# Editing a helical minibinder against a BTB domain

The surface covered by this binder ran from a helix bearing both nonpolar and basic side chains, across strands and a polar loop, to a cluster of charged residues. It belongs to a potassium channel tetramerisation-type BTB domain-containing protein from Caenorhabditis bovis.

Target sequence: MMKPAISIESGTPVFHRMQLKSAQKEDATPHHGRDLINLNVGGTRFTTFYNTLLNARSSYFENFICGDGNTGVIYLFEQRVIKDETGAVFINRDGLLFSYVLQFMRDRQKCVLPADRNILEMLMRESEFFGIESFKNIIIERLRSIEKEI

Starting binder, 92 residues: GPEDLSPEEREQERREYEEVAAQLEVSMASLRARIEATEAEIAAAEARPGSPETERELRSLRRRLENYRIVLRYLENLYELSQEELRELARA

Backbone model:
């Protein structure tokens, strides 16, 4: 595995001093794509890679994470998130439904959707909230399939 | 200060600043390319007839562009700091 193009090691005195001297209004803290991010979704906790969130092309997550495209570095806009007492990023959504959203972000078209029509309709709302068009599309297709069977 | 460092400490700091600066140059170049690509996507979307889907696309693209510009400005500030430090180390 190639190392990231920006190798900013924790505890590097030079980089730390540079960050302290920065007068940037919006703090954008760097992370590697394989760093873990902790999420608190309505009280349910999830842990995944920064890359998982970036690669989802979610308009919601793109509000507070931003990749630079070539270096594998992902920036978190700290002032745009609410963190709980453990430091996890808080998301005011249903955590049980988010388990399906996260499965899609990990597995894409291989994800397994529930069969229950009511849960699928609730997941439609989650796909819209997170702004993941590809997830919305597979839910629509599943709903059409269920409608034909009835 | 750079004057307080041993010759070996000064050389180590110089190498560290040069490495960080080189990586910042790569990230800044990548972000500039992404900004140009995003500006082109916005222009293309603005040229199409308006629709709710196009308006949603434009809002997302404009947010993405704003975020790239914020990160680029942040990296440019860090890069300038690294250059200032390298100049100070060269004087000592």
């Amino acid at each position: 595995m190639m190392k990231p193009a920006i190798s900013i090691e924790s505890g590097t005195p030079v980089f730390h001093r540079m960050q302290l001297k920065s007068a940037q209004k919006e703090d954008a803290t760097p992370h590697h794509g394989r760093d873990l991010i902790n999420l608190n979704v309505g009280g349910t906790r999830f842990t995944t890679f920064y890359n998982t969130l970036l690669n989802a092309r979610s308009s919601y997550f793109e509000n507070f994470i931003c990749g630079d495209g070539n270096t594998g570095v992902i920036y978190l806009f700290e002032q745009r998130v609410i963190k709980d007492e453990t430091g996890a990023v808080f998301i005011n959504r249903d955590g049980l439904l988010f388990s399906y959203v996260l499965q899609f972000m990990r597995d894409r078209q291989k994800c397994v959707l529930p069969a229950d029509r009511n849960i699928l309709e609730m997941l439609m709302r989650e796909s819209e909230f997170f702004g993941i068009e590809s997830f919305k599309n597979i839910i629509i297709e599943r709903l059409r399939s269920i409608e034909k069977e009835i | 200060g750079p004057e307080d460092l041993s010759p070996e400490e000064r050389e180590q700091e110089r190498r560290e600043y040069e490495e960080v600066a080189a990586q910042l140059e790569v990230s800044m170049a990548s972000l500039r390319a992404r900004i140009e690509a995003t500006e082109a996507e916005i222009a293309a979307a603005e040229a199409r007839p308006g629709s709710p889907e196009t308006e949603r696309e434009l809002r997302s693209l404009r947010r993405r562009l704003e975020n790239y510009r914020i990160v680029l400005r942040y990296l440019e500030n860090l890069y300038e700091l690294s250059q200032e430090e390298l100049r100070e180390l060269a004087r000592a």

The binder faced this surface with two helices. Each step applied edits to the baseline, the best design up to that point. Every structure, and every rise, fall or lack of change, was estimated by computation rather than measured.

## Step 1: Y68N/L78S

On the binder's second helix, Tyr68 rested against target Cys66, and Leu78 against target Phe15 and Met18. Computed binding stayed about level, and the baseline was kept. Asn68 only grazed Cys66, while Ser78 hydrogen-bonded to target Ser22. New hydrogen bonds, here and at the target loop, may have offset the lost packing.

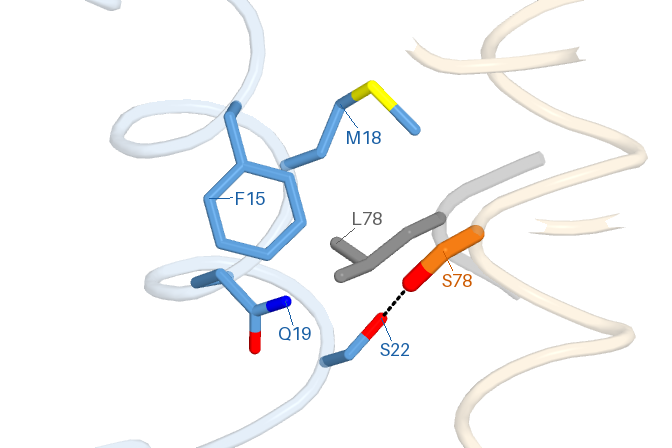
L78S beside target Phe15, Met18 and Ser22, with the old side chain gray, the new one orange and target residues blue. In every panel, a dashed line is a polar contact in that particular model; the text goes by what most predictions agree on, which may be fewer bonds.

## Step 2: E16K/Q23L/S82V

Binder Glu16, Gln23 and Ser82 touched target Val14, Ile6 and Met18, respectively. The variant was comparable by the score and was not adopted. None of the replacements held a steady contact, and salt bridges to target Arg17 and Lys21 disappeared, suggesting that these interactions were dispensable here.

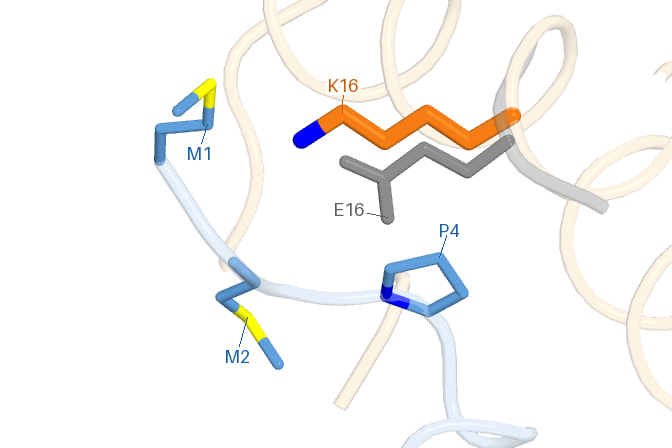
E16K with target Met1, Met2 and Pro4, the old binder overlaid on the new pose.

## Step 3: Y17F/R73K/L75F

Binder Tyr17 lay against target Val14 and Met18, while Arg73 and Leu75 skimmed target Gln24 and Tyr75. Computed binding went down sharply. The complex could not be modelled reliably, so no contacts explain the loss or single out an edit.

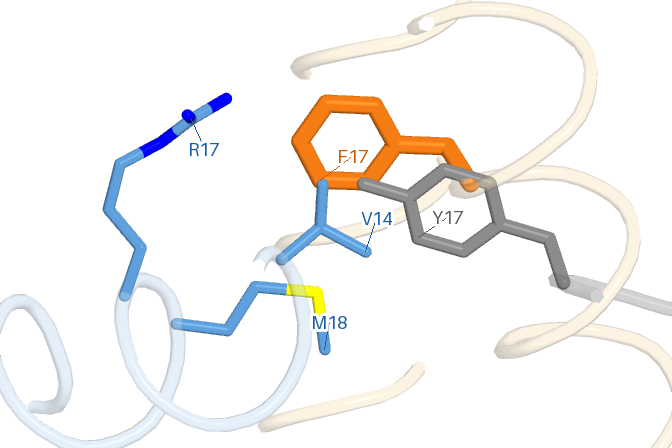
Y17F with target Val14, Arg17 and Met18.

## Step 4: L81I

Leu81, on the binder's second helix, contacted target Met18 and Lys21. With this single edit, computed binding went up. Ile81 kept both partners and added target Ser22. Isoleucine branches closer to the backbone than leucine, a shape that probably fitted the target helix more closely. L81I entered the baseline.

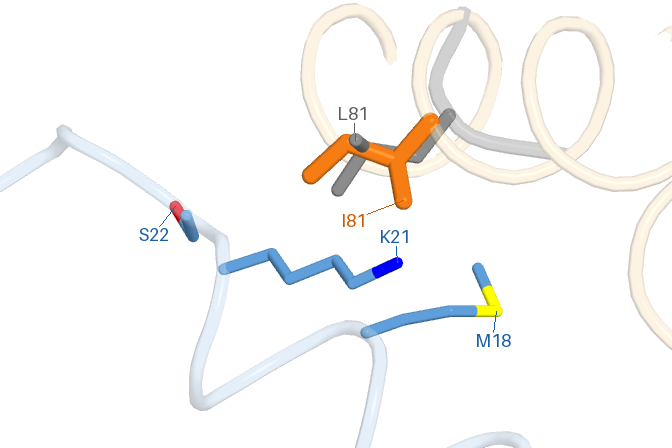
L81I with target Met18, Lys21 and Ser22.

## Step 5: S30K

Ser30, on the binder's first helix, hydrogen-bonded to the backbone of target Asp68. Lysine proved inferior by the score. It leaned on target Asn70 and formed no salt bridge with Asp68, so its long, charged side chain may have been a poor match for this loop.

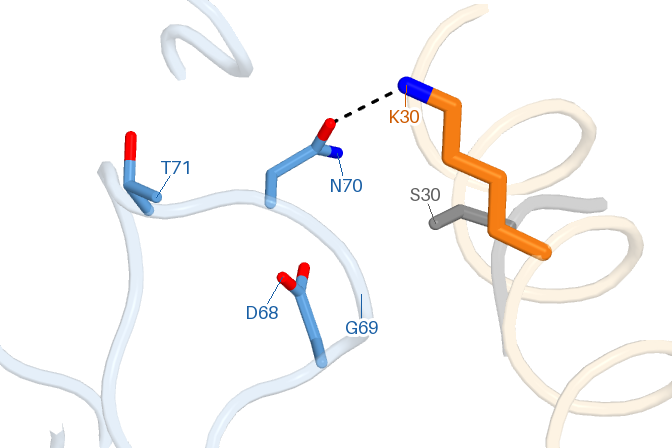
S30K with target Asp68, Gly69 and Asn70.

## Step 6: S30F/L78V/E85M

Besides Ser30 and its backbone hydrogen bond, these edits replaced binder Leu78, which covered target Phe15 and Met18, and Glu85, which paired with target Lys21. Computed binding went down. Phe30 spread over target Asp68, Gly69 and Asn70, but Val78 reached only Met18, and Met85 could not keep the salt bridge. Any of the three could have contributed.

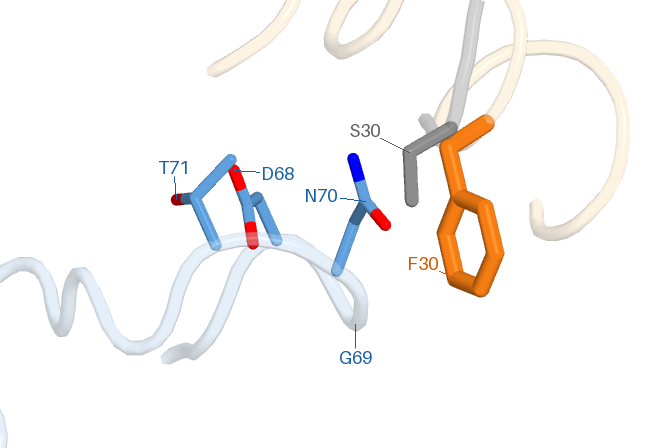
S30F with target Asp68, Gly69 and Asn70.

## Step 7: S30V/L75N

Binder Ser30 still bonded to the target's Asp68 backbone, and binder Leu75 lay against target Tyr75. The pair was superior by the score and joined L81I in the baseline. Val30 met target Gly69, while Asn75 only brushed target Asp68 and Tyr75. The first helix also gained contacts with target Ile8 and Asn70 as the second lost some. A compact nonpolar residue may suit the loop, but neither edit was tested alone.

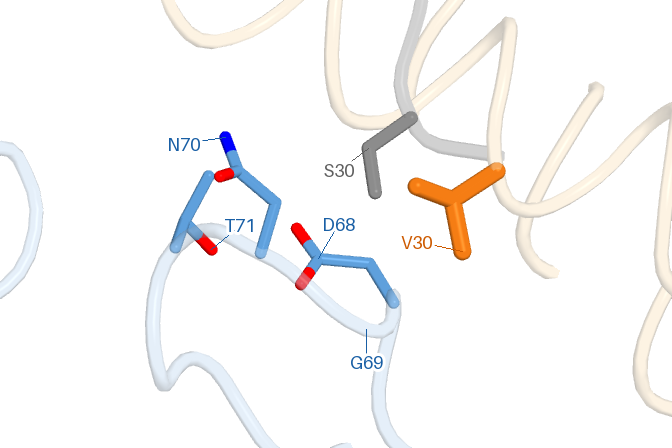
S30V with target Asp68, Gly69 and Asn70.

## Step 8: E19L/R63Q/V71H

Binder Glu19 touched target Ile6, Arg63 lay against target Asn63 and the like-charged Arg80, and Val71 nestled among target Cys66, Asp68 and Tyr75. A large drop in computed binding followed, with no dependable placement of the binder. The larger, polar histidine may have disrupted the packing at 71, although the other edits remain possible causes.

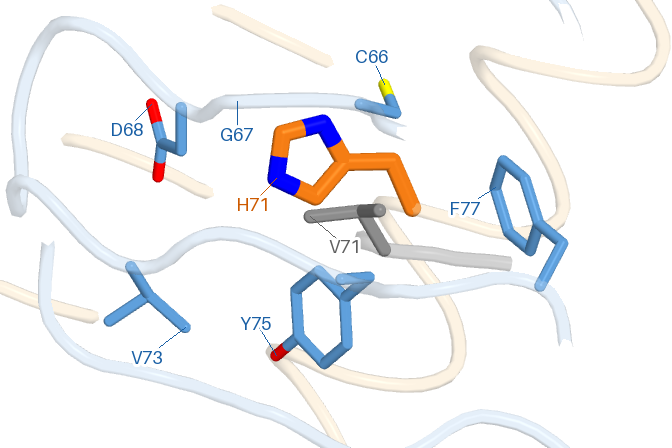
V71H with target Cys66, Asp68, Tyr75 and Phe77.

## Step 9: Y17W/V20W/Y74M

Binder Tyr17 contacted target Val14 and Met18, Val20 met target Ile8 and Met18, and Tyr74 touched target Glu26, Ala28 and Tyr75. By the score, the variant was inferior. All those partners remained, with Trp17 adding target Arg17 and Trp20 adding target Phe15 and Val73. However, binder Leu24, Val26 and Ser27 lost packing, so the large rings may have displaced the first helix.

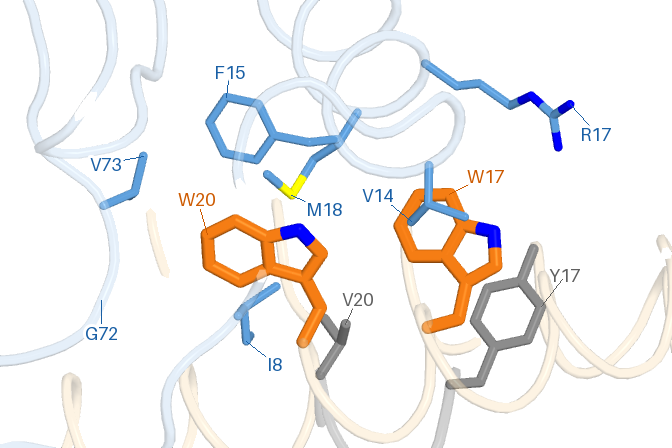
V20W and Y17W with target Ile8, Val14, Phe15, Arg17, Met18 and Val73.

## Step 10: E13S/R34V

On the binder's first helix, Glu13 formed a salt bridge with target Arg17, and Arg34 hydrogen-bonded to the backbone of target Gly67. Computed binding fell steeply, and no trustworthy complex emerged. Removing two widely spaced polar contacts together may have loosened the helix's hold.

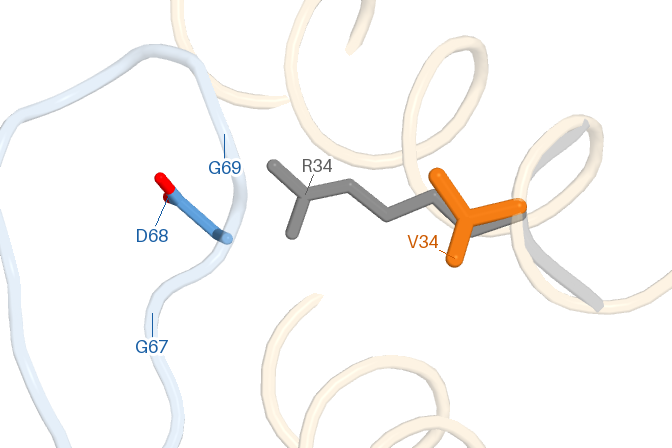
R34V overlaid on the baseline pose, with target Gly67, Asp68 and Gly69.

## Step 11: V20L

Binder Val20 sat against target Ile8 and Met18. Leucine sent computed binding down. It retained only Met18, while binder Leu78 lost target Phe15 and binder Arg34 lost its hydrogen bond to the target backbone. Since both side chains are nonpolar, size or shape was the likely problem.

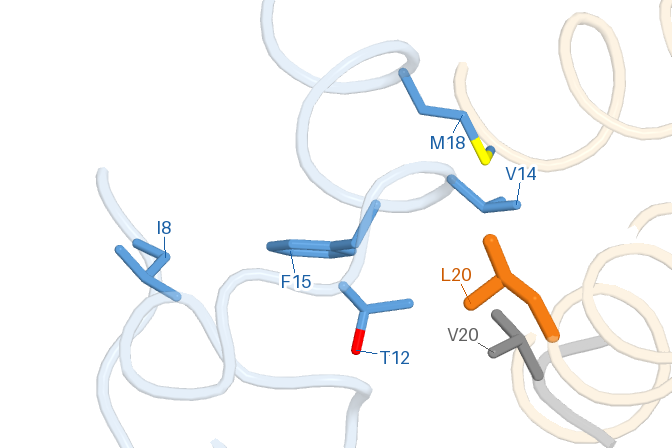
V20L with target Ile8, Phe15 and Met18.

## Step 12: V20Y/S27Y/N67I

Binder Val20 touched target Ile8 and Met18, and Ser27 hydrogen-bonded to target Asp68. Binder Asn67 bonded to target Arg80 and the Glu62 backbone while resting on Cys66 and Phe77. The result was far inferior by the score, and its bound arrangement was uncertain. Crowding by the tyrosines and loss of asparagine's hydrogen bonds are both plausible reasons.

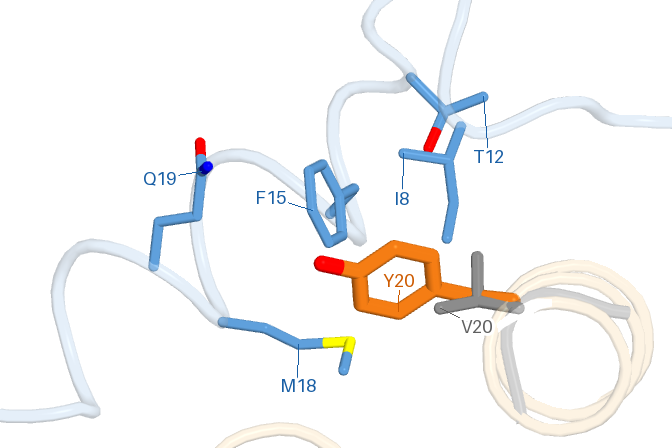
V20Y overlaid on the baseline pose, with target Ile8, Phe15 and Met18.

## Step 13: Y17F/L31F

Binder Tyr17 covered target Val14 and Met18, and Leu31 touched target Asp68. Computed binding declined. Phe17 kept the same partners and Phe31 added target Cys66, but binder Gln23, Ser27 and Val30 each lost a loop contact as others formed. The ring at 31 may have unsettled this region, though the missing hydroxyl at 17 could also matter: both variants containing Y17F lost ground.

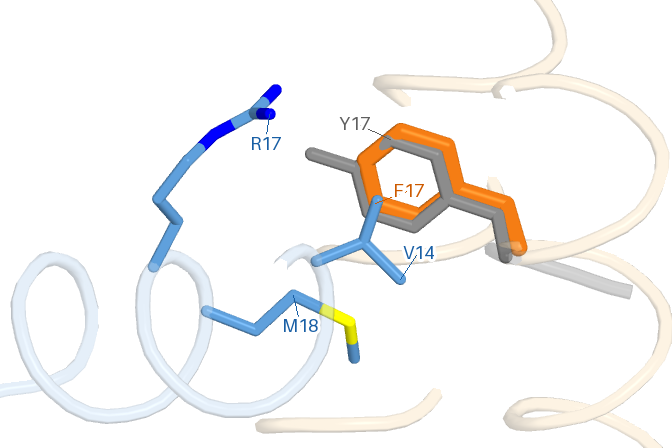
Y17F with target Val14, Arg17 and Met18.

## Step 14: E13N/Y68E

Binder Glu13 paired with target Arg17, and Tyr68 leaned on target Cys66. Computed binding was essentially unchanged, so the baseline stood. Both replacements made only glancing contact, suggesting that neither the salt bridge nor the ring was essential. This also points tentatively to R34V in step 10.

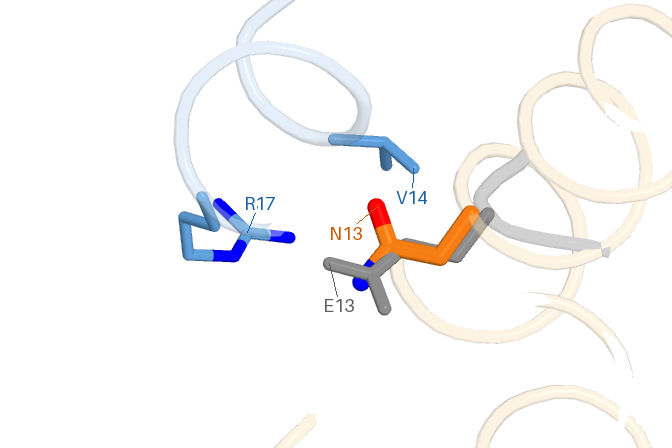
E13N with target Val14 and Arg17.

## Step 15: E13R/E16K

These edits reversed the charges of binder Glu13, the partner of target Arg17, and Glu16, which touched target Ile6 and Val14. Computed binding went far down, leaving no reliable model of the complex. Earlier variants tolerated Asn13 or Lys16, so repulsion from placing two positive charges near Arg17 is a reasonable inference.

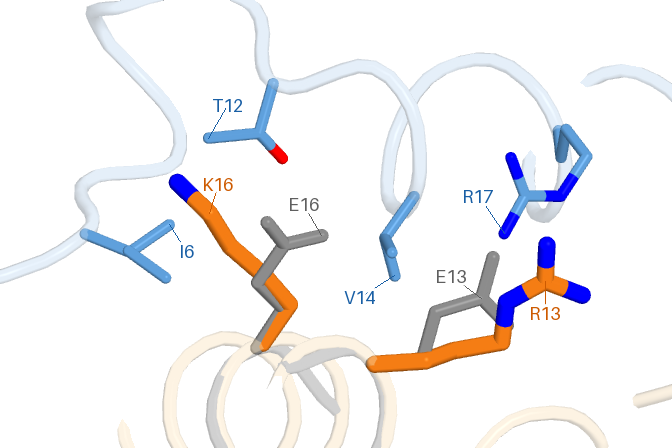
E13R and E16K overlaid on the baseline pose, with target Ile6, Val14 and Arg17.

## Step 16: V20A/S60V/Y74K

Binder Val20 contacted target Ile8 and Met18, Ser60 scarcely reached target Ser59, and Tyr74 lay on target Glu26, Ala28 and Tyr75. Computed binding rose, and all three edits entered the baseline. Ala20 and binder Leu24 now met target Phe15, and Val60 settled against Ser59. Lys74 kept Tyr75 and hydrogen-bonded to target Ser22. A smaller residue at 20 may have let the helix seat on Phe15, but the credit cannot be divided.

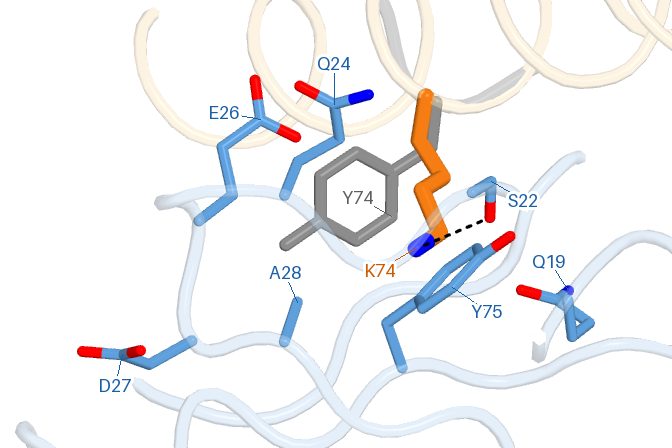
Y74K with target Ser22, Glu26, Ala28 and Tyr75.

## Step 17: E39R/Y68F

Binder Glu39 had no lasting target contact, and Tyr68 touched target Cys66. By the score the variant was roughly equivalent, and it was not kept. Arg39 also found no steady partner and Phe68 retained Cys66, so the interface apparently changed little.

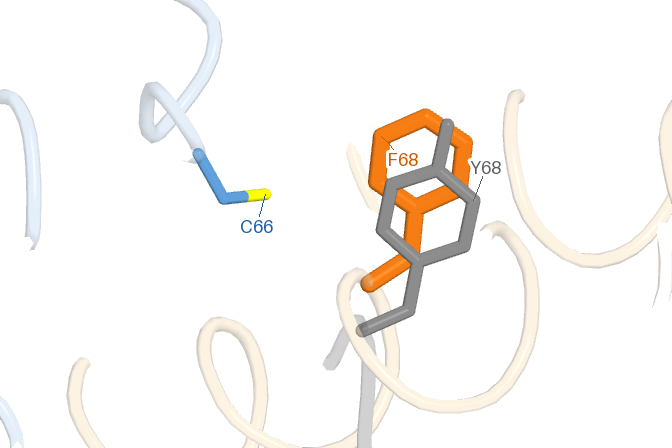
Y68F with target Cys66.

## Step 18: V30S/N75F

In this baseline, binder Val30 only grazed target Gly69, as Asn75 did target Asp68 and Tyr75. Computed binding went down. Ser30 hardly reached Asp68, and Phe75 pressed against target Val73 and Tyr75. Binder Ser27 and Leu31 lost contacts with Asp68, which may have outweighed the new aromatic packing.

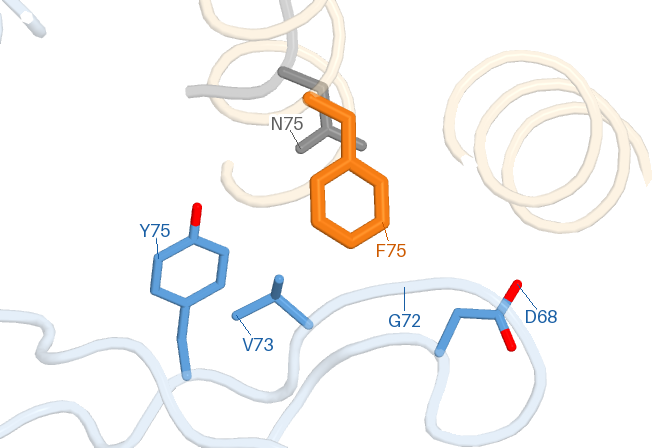
N75F with target Asp68, Val73 and Tyr75.

## The resulting design: V20A/S30V/S60V/Y74K/L75N/L81I

The best design came from step 16 and included the edits of steps 4 and 7. It was far superior to the start by the score, with a confidently predicted interface.

Final sequence: GPEDLSPEEREQERREYEEAAAQLEVSMAVLRARIEATEAEIAAAEARPGSPETERELRVLRRRLENYRIVLRKNENLYEISQEELRELARA

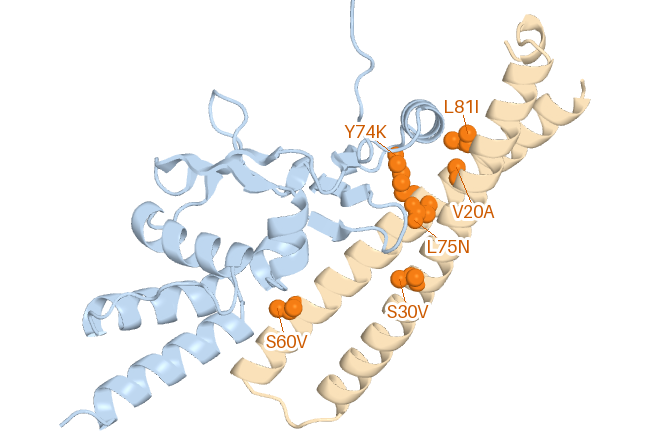
The whole final complex, with the target pale blue, the binder pale orange and side chains that differ from the start as orange spheres.

## What this target wants from a binder

Against the target helix carrying Val14, Phe15 and Met18, the predictions favored closely fitted, largely nonpolar packing from binder Tyr17, Ala20, Leu24, Leu78 and Ile81. Single edits supported isoleucine over leucine at 81 and valine over leucine at 20. Alanine at 20 was favored only in combination, as were valine at 30 and 60, lysine at 74 and asparagine at 75.

Across the target's strands and loop, the favored models kept hydrogen-bonding side chains at binder positions 27 and 67 and aliphatic ones at 31 and 71, although none was tested alone. Binder Arg64, Glu66 and Glu85 complemented the charges of target Glu62, Arg80 and Lys21. Binder position 68 accepted aromatic, amide and acidic side chains.

The predictions disfavored variants with residues larger than valine at binder position 20, lysine or phenylalanine at 30, phenylalanine at 17 or 75, or positive charges at both 13 and 16. They also suggest caution in replacing binder Arg34, Asn67 or Val71. Bulky side chains often gained local contacts while others slipped away, so the predictions favored the fit of the whole helix over the reach of any one residue.